Nanobody mutations at the surface of a bacterial SIS domain protein

A proline in a short helix sits at the heart of this site on the target, a bacterial SIS domain-containing protein. The starting nanobody packs against it and hydrogen bonds to its backbone, while the CDR3 loop reaches across to another helix. All structures and binding effects described here are computed predictions, not measurements.

Target sequence: MAGALSEIYGAHLAGHRELFARLDALGPELLAAAEALARALAAGHSVWLAGNGGSAADAQHIAAEMEGRLEAERPARAVHTLGANSSTLTSVGNDYGFDAVYARQVAGFAVPGDQLVLISTSGRSPNLLRAAEAARARGVQVLGLLGKGGGPLAPLCDRVLLVPSDDTQWIQEAHILLGHVLCKLLDRLLAEAPADGA

Starting nanobody: DVQLVESGGGLVQPGGSLRLSCAASGDISRLLFMGWYRQAPGKQRELVATINSDGYTYYADSVKGRFTISRDNAKNTVYLQMNSLRPEDTAVYYCNAMRLGWGEPTRRYWGQGTLVTVSS

Backbone model:
């Protein structure tokens, strides 16, 4: 029993290392995504994040890094999670179905020029598919942080950061890495952007 | 680079059927999905159907039950079988693919389009 339990950490860590050794290949797309998000924010638009379960936590975490700060002092940025208001989630879920909980917010709050960031290990969640469709209908660009081949969500995204894994936990570990690096890149890109009225 | 060539469009009466084909060539080893979009006059291009490299299919609500996407891996060709066609299906149909950006940005590829006209 104890030997089998001690192998769990080592095996998980080994799989993490193997996956993360392959993530260098995502660098060009990660930079392109950061540049698109920075252009939207510099133009006065918002970035909206959504996910389910652990990916909802990632969305909230990333939003907090930008509404607060990641490292250095700077203005708060308009990066928000759609999953933060439990009253909204339960009321929309109860009245319209859980597939609608993010799409209703996108349709009501997002405007052309905004960005939607969807975090999904499978790319198969109906509420994210509906959100992506709503974003596309409103001229809102969609970035997918995906895994497991991207699922039906990938074709609905304007950009895809696809983690090359079929394992939910390792995908989520990679997604938060990508999220933190996006925040670092946004801090640098927005520090160089002209201020409004400049 | 990836080249996509559509065929199979034409004029058909309501209730009829057509099969569209999209042959892919070039650097196709990393395609994430292939699929079909359509654009009616005066409207935005909309997603119709996709098939992922692992065989997973997606259909827009407007075509579910009437259209079927499939792939022949030996020919690198994706098919859209369109049954029970309606006048509102009239559009230019574009083949689309996304290549995974492994060490480079993810890229989308489009065919030239094939016209489908559904009218009596």
């Amino acid at each position: 029993m104890a030997g089998a339990l001690s192998e769990i950490y080592g095996a998980h860590l080994a799989g993490h290392r193997e996956l993360f050794a392959r993530l260098d290949a995502l660098g060009p797309e990660l930079l392109a995504a950061a540049e698109a998000l920075a252009r939207a924010l510099a133009a006065g638009h918002s970035v909206w994040l959504a996910g389910n379960g652990g990916s909802a936590a990632d969305a909230q975490h990333i939003a907090a890094e930008m509404e607060g700060r990641l490292e250095a002092e700077r203005p708060a940025r308009a990066v928000h999670t759609l999953g933060a208001n439990s009253s909204t989630l339960t009321s929309v879920g109860n009245d319209y179905g859980f597939d609608a909980v993010y799409a209703r917010q996108v349709a009501g709050f997002a405007v052309p020029g905004d960005q939607l960031v969807l975090i999904s290990t499978s790319g198969r969640s109906p509420n994210l598919l509906r959100a992506a469709e709503a974003a596309r209908a409103r001229g809102v660009q969609v970035l997918g942080l995906l895994g497991k081949g991207g699922g039906p969500l990938a074709p609905l995204c304007d950009r895809v950061l696809l983690v090359p894994s079929d394992d939910t936990q390792w995908i989520q570990e990679a997604h938060i890495l990508l999220g933190h690096v996006l925040c670092k890149l946004l801090d640098r890109l927005l520090a160089e952007a002209p201020a409004d009225g400049a | 680079d990836v080249q996509l060539v559509e065929s199979g469009g034409g004029l058909v009466q309501p209730g009829g059927s057509l099969r569209l084909s999209c042959a892919a060539s070039g650097d196709i080893s990393r395609l994430l999905f292939m699929g079909w979009y359509r654009q009616a006059p005066g409207k935005q291009r909309e997603l119709v159907a996709t098939i992922n490299s692992d065989g997973y299919t997606y259909y827009a609500d407007s075509v579910k039950g009437r259209f079927t996407i499939s792939r022949d891996n030996a020919k690198n060709t994706v098919y859209l079988q369109m049954n029970s066609l309606r006048p509102e299906d009239t559009a230019v149909y574009y083949c689309n693919a996304m290549r995974l950006g492994w060490g480079e940005p993810t890229r989308r590829y489009w065919g030239q389009g094939t016209l489908v006209t559904v009218s009596s």

Numbering runs sequentially along each chain, not by an antibody scheme. Each mutation is made in the binder, on the best design so far.

1. What would you anticipate from R108→Y in CDR3? A steep decline in predicted binding. R108 hydrogen bonds to the backbone of target P155 and C157, and with tyrosine the binder cannot be placed reliably. Arginine can donate to several carbonyl oxygens at once, a role that a tyrosine hydroxyl probably cannot fill.

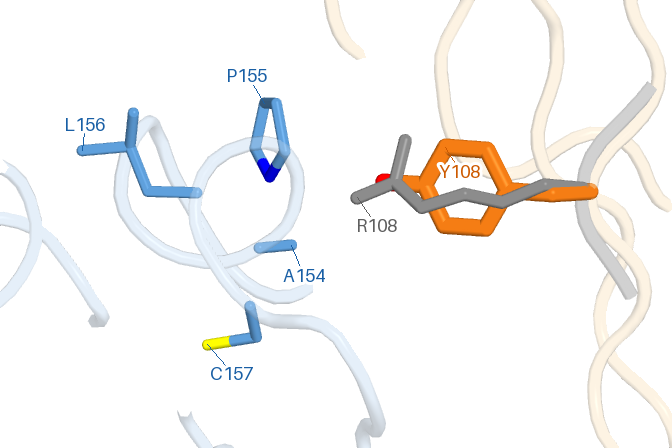
R108→Y laid onto the earlier pose, with the old side chain gray, the new one orange, and target A154, P155, L156 and C157 blue. Throughout, dashed lines are the polar contacts of just the one model drawn; some don't hold up in repeat predictions, and the text doesn't count them.

2. Is Y58→R in CDR2 harmful or helpful? Very harmful, the prediction suggests. Y58 hydrogen bonds to target E133 and rests against P152. Arginine might seem a natural partner for glutamate, but no dependable complex emerges, so the shape of the aromatic ring may matter more than an opposite charge.

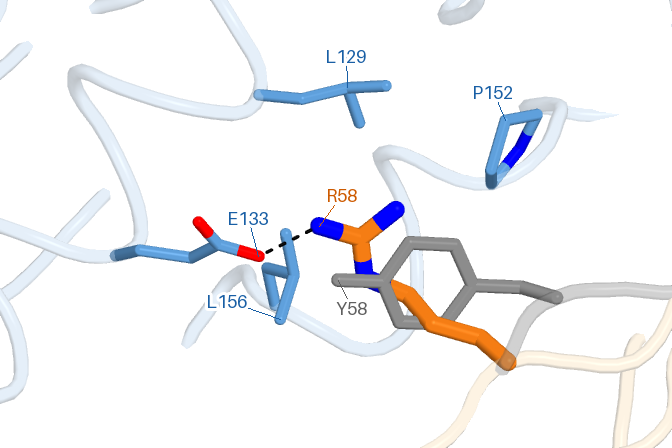
Y58→R beside target L129, E133, P152 and L156.

3. How does Y56→D in CDR2 fare against the best design so far? About equally, as modelled. Tyrosine lies against target R124 and P152, whereas aspartate forms a salt bridge with R124. Binder N52 also loses its hydrogen bond to the backbone of target G151. Gains and losses plausibly cancel, and Y56 stays.

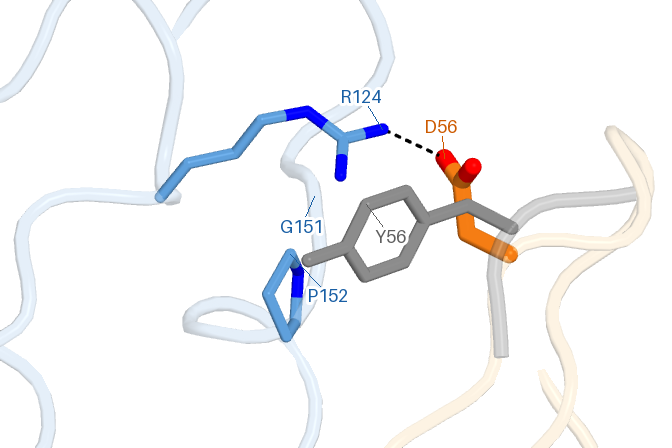
Y56→D beside target R124, G151 and P152.

4. Does L32→H in CDR1 strengthen the binder's hold? No, predicted binding gets weaker. Leucine nestles against target G149 and L162, a patch that may suit a polar ring less well. The variant's placement is too uncertain to show what histidine touches.

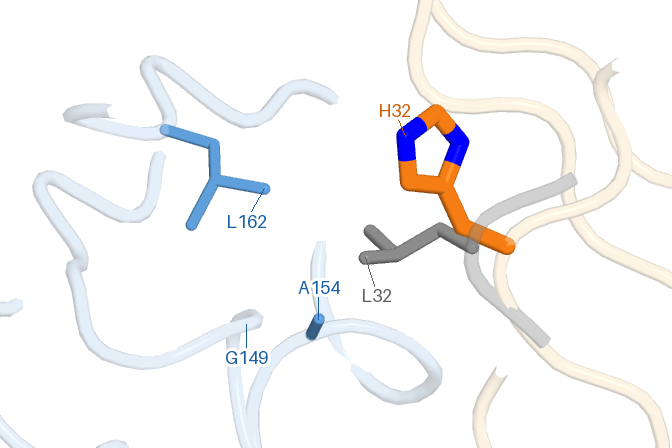
L32→H near target G149, A154 and L162.

5. Does M98→R in CDR3 enhance affinity? No, computed affinity is greatly diminished. Methionine makes a hydrophobic contact with target V160, while the arginine variant finds no convincing binding position. Pressing a charge against that nonpolar side chain is probably costly.

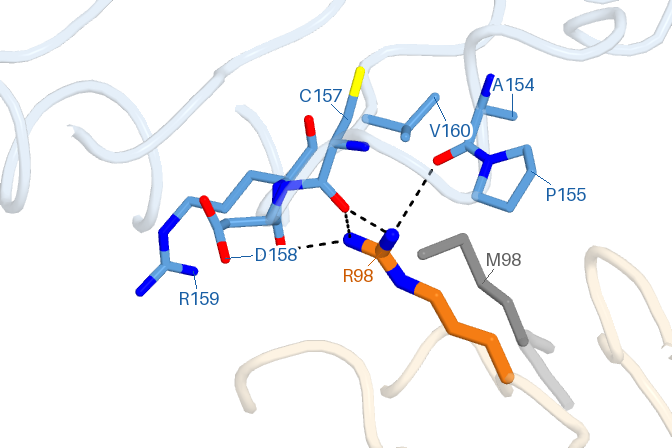
M98→R near target A154, P155, D158 and V160.

6. Does T106→R in CDR3 improve binding? No, it is predicted to make binding far worse. T106 hydrogen bonds through its backbone to target E29. Despite that nearby acid, arginine yields no trustworthy pose, perhaps because it is too long for the space. The starting design remains the best so far.

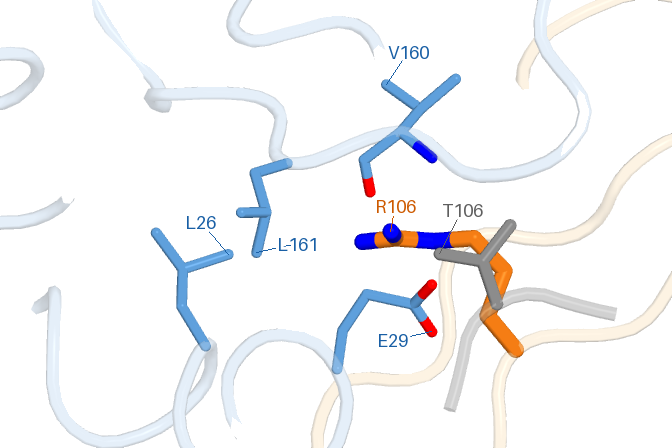
T106→R laid onto the earlier pose, near target L26, E29, V160 and L161.

7. If you tried P105→L in CDR3, what would you expect? An improvement, according to the prediction. Proline contacts target P28, while leucine covers both P28 and E29, and binder Y37 in the framework gains a hydrogen bond to target R136. The longer side chain seems to fit the helix better, though the distant bond may also contribute. L105 is carried forward.

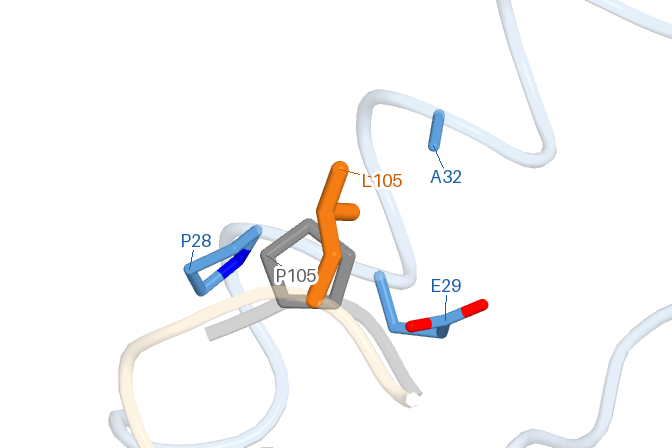
P105→L beside target P28, E29 and A32.

8. Is G103→D in CDR3 harmful or helpful? Apparently very harmful to modelled binding. Glycine makes a backbone-to-backbone hydrogen bond with target A25, which aspartate only grazes. Binder W102 loses its packing against target A25 and P164, and binder Y37 lets go of target R136. The loop probably needs glycine's small size or flexibility to settle here.

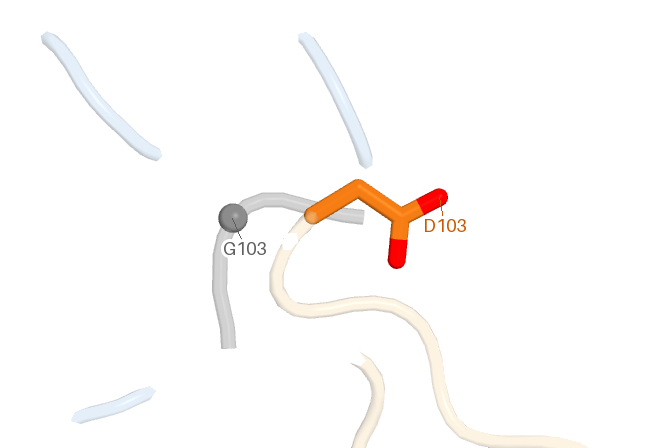
G103→D, with the earlier binder laid onto the new pose.

9. How does D54→N in CDR2 compare with the best design so far? It is predicted to fare about equally. Aspartate only brushes target K148, and asparagine is similarly peripheral to K148 and G149. The negative charge seems to contribute little, and the mutation is not kept.

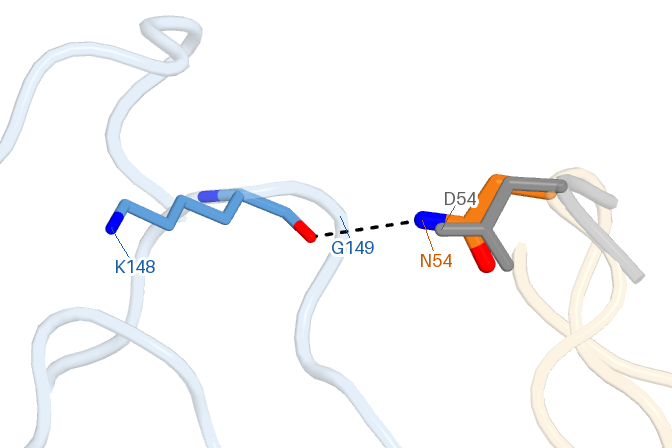
D54→N near target K148 and G149.

10. Does Y56→V in CDR2 strengthen the hold on the target? Yes, it strengthens predicted binding. Packing shifts from target R124 and P152 to G151 and P152, although binder L100 loses contact with target L162. A compact nonpolar side chain may fit this glycine and proline loop better than tyrosine or aspartate does. V56 joins L105 in the best design so far.

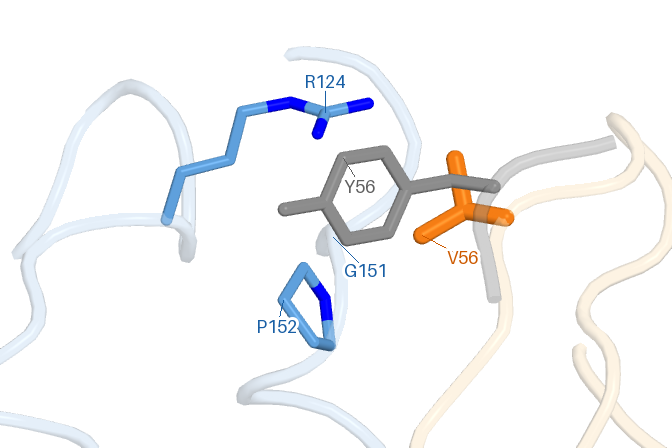
Y56→V beside target R124, G151 and P152.

11. Does the T50→V variant in CDR2 show enhanced affinity? No, expected affinity is sharply diminished. Both side chains sit against target P155, but the surroundings shift. Binder Y37 trades its bond with target R136 for one with the P155 backbone, and binder V56 leaves target G151. Meanwhile, binder L32 gains packing with target A154, and binder D54 a salt bridge with target R124. These mixed changes do not explain so large a loss.

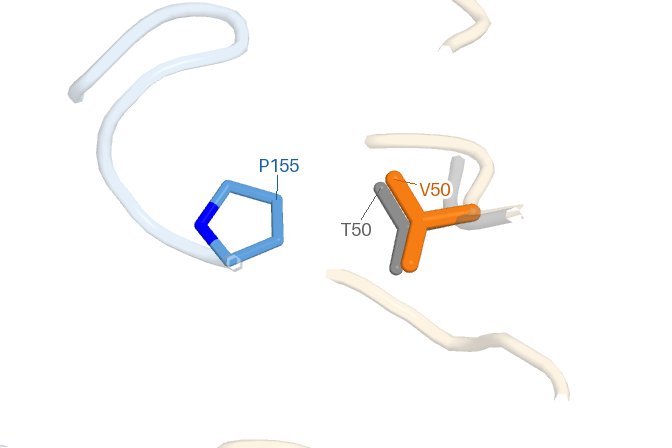
T50→V beside target P155.

12. Does W102→V in CDR3 improve binding? No, the computed effect is roughly neutral. Tryptophan lies across target A25 and L26, while valine scarcely reaches A25. Binder T106 loses a hydrogen bond to target E29, but binder L100 regains target L162, which may compensate. W102 is retained.

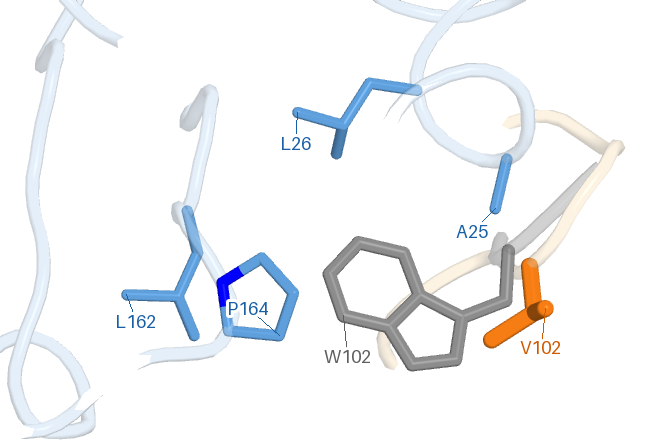
W102→V near target A25, L26, L162 and P164.

13. What outcome would you anticipate for F33→M in CDR1? A large predicted decline. Either residue contacts target P155. Binder M98, L100 and R108 gain contacts with target A154, L162 and the P155 backbone, respectively, while binder Y37 loses target R136 and binder Y58 loses target L156. A rigid aromatic face may support proline better than a flexible chain, though the contacts alone do not settle this.

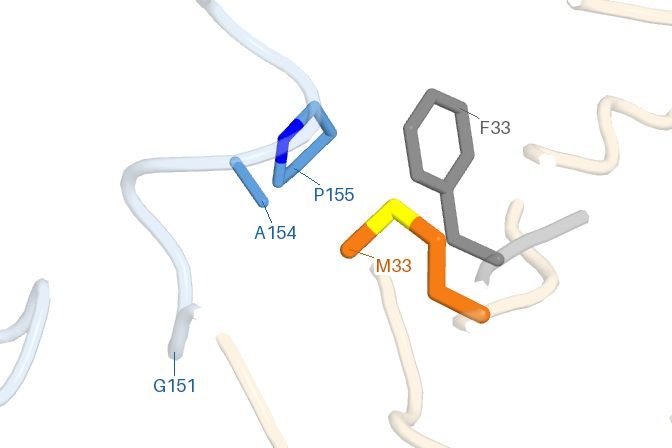
F33→M beside target G151, A154 and P155.

14. Is T106→N in CDR3 harmful or helpful? Helpful, by the prediction. Asparagine keeps the backbone hydrogen bond to target E29, replaces threonine's side-chain bond to E29 with packing, and hydrogen bonds to the backbone of target V160. Binder F33 and Y58 also gain packing with target A154 and E133, respectively. A short amide appears to bridge helix and strand where arginine may not fit. N106 is adopted.

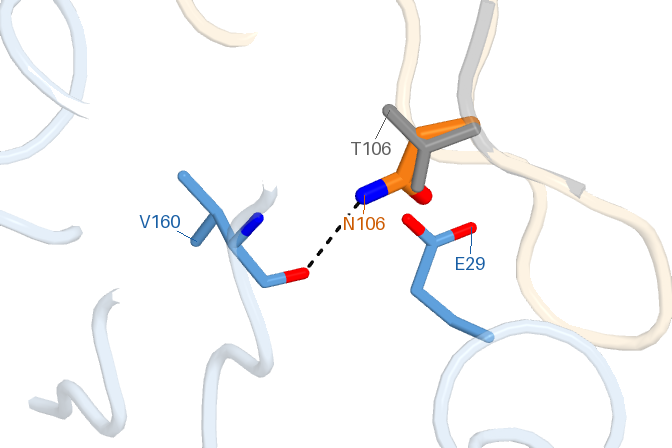
T106→N beside target E29 and V160.

15. How does W102→L in CDR3 fare against the best design so far? Predicted binding is about equal. Tryptophan now touches target A25, L26 and P164, whereas leucine merely skims A25. Together with the valine result, this suggests that the large ring adds less than its contacts imply. W102 stays.

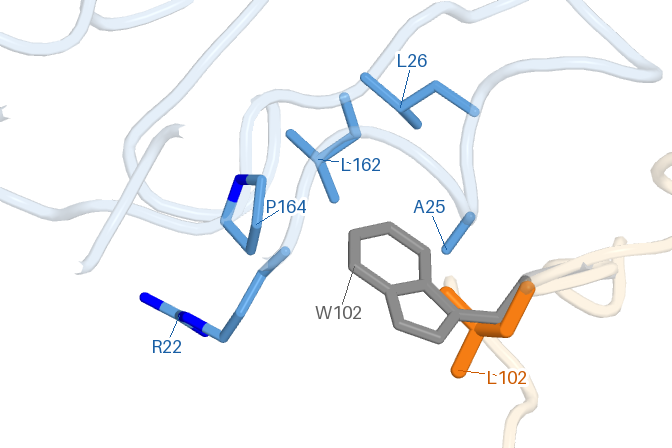
W102→L near target R22, A25, L26, L162 and P164.

16. Does Y58→V in CDR2 tighten the binder's grip? No, modelled binding gets much weaker. Tyrosine hydrogen bonds to target E133 and leans on E133 and L156, while valine contacts P152 and P155 instead. Binder L47 moves from target L156 to P155, and binder Y37 and N52 lose their bonds to target R136 and G151. As with arginine, the likely problem is losing a ring that both packs and positions a hydroxyl.

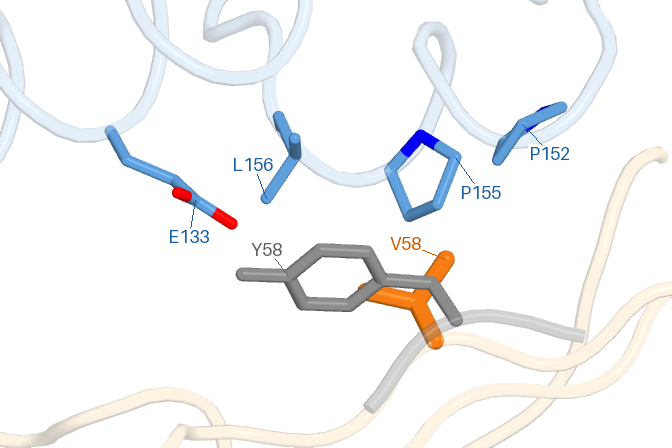
Y58→V beside target E133, P152, P155 and L156.

17. Does L32→R in CDR1 enhance affinity? No, predicted affinity is much diminished. Leucine now makes only glancing contact with target G149, A154, V160 and L162. Arginine presses against G149 and hydrogen bonds to its backbone, and binder L100 regains target L162. However, binder Y37 loses its bond to target R136, and binder V56 and Y58 lose packing with target G151 and E133. Like histidine, arginine may be too polar or bulky here, and L32 remains.

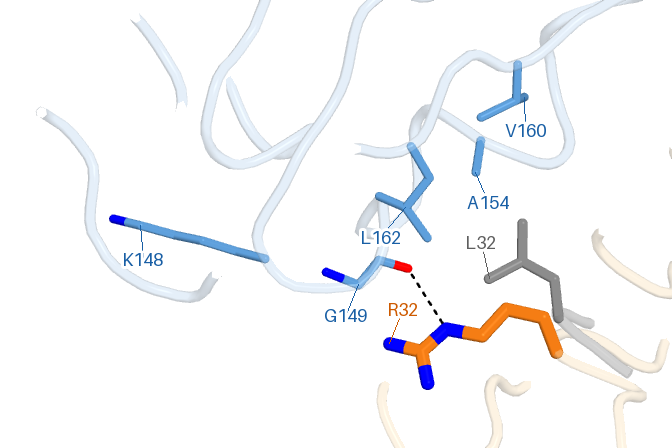
L32→R near target K148, G149, A154, V160 and L162.

The best design overall carries Y56→V, P105→L and T106→N. It is predicted to bind far better than the starting nanobody, and its interface is modelled with confidence.

Final nanobody: DVQLVESGGGLVQPGGSLRLSCAASGDISRLLFMGWYRQAPGKQRELVATINSDGVTYYADSVKGRFTISRDNAKNTVYLQMNSLRPEDTAVYYCNAMRLGWGELNRRYWGQGTLVTVSS

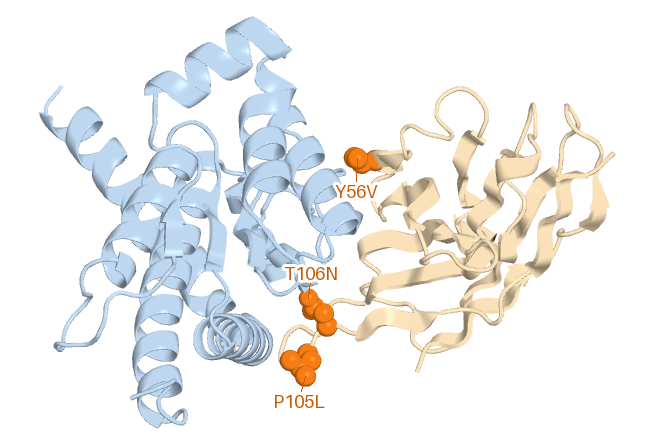
The final complex, with the target pale blue, the binder pale orange, and the side chains changed by Y56→V, P105→L and T106→N as orange spheres.

Around target P155, the predictions favor aromatic packing supported by well-placed hydrogen bonds. Binder F33 covers target A154 and P155, binder T50 also rests on P155, and binder Y58 links target E133 and L156. Binder R108 and N52 engage the target backbone at C157 and G151. The bond from binder Y37 to target R136 disappears in several poorly predicted variants, although no mutation tests it directly.

Elsewhere, the predictions favor a compact nonpolar residue at binder position 56, leucine at 105 against target P28 and E29, and a short amide at 106 between target E29 and V160. Binder position 103 is best left as glycine, and 32 and 98 as hydrophobic residues, while 54 and 102 tolerate the substitutions tried. The predictions argue against arginine at 32, 58, 98 or 106, against removing the rings at 33 and 58 or the arginine at 108, and even against the seemingly mild T50→V.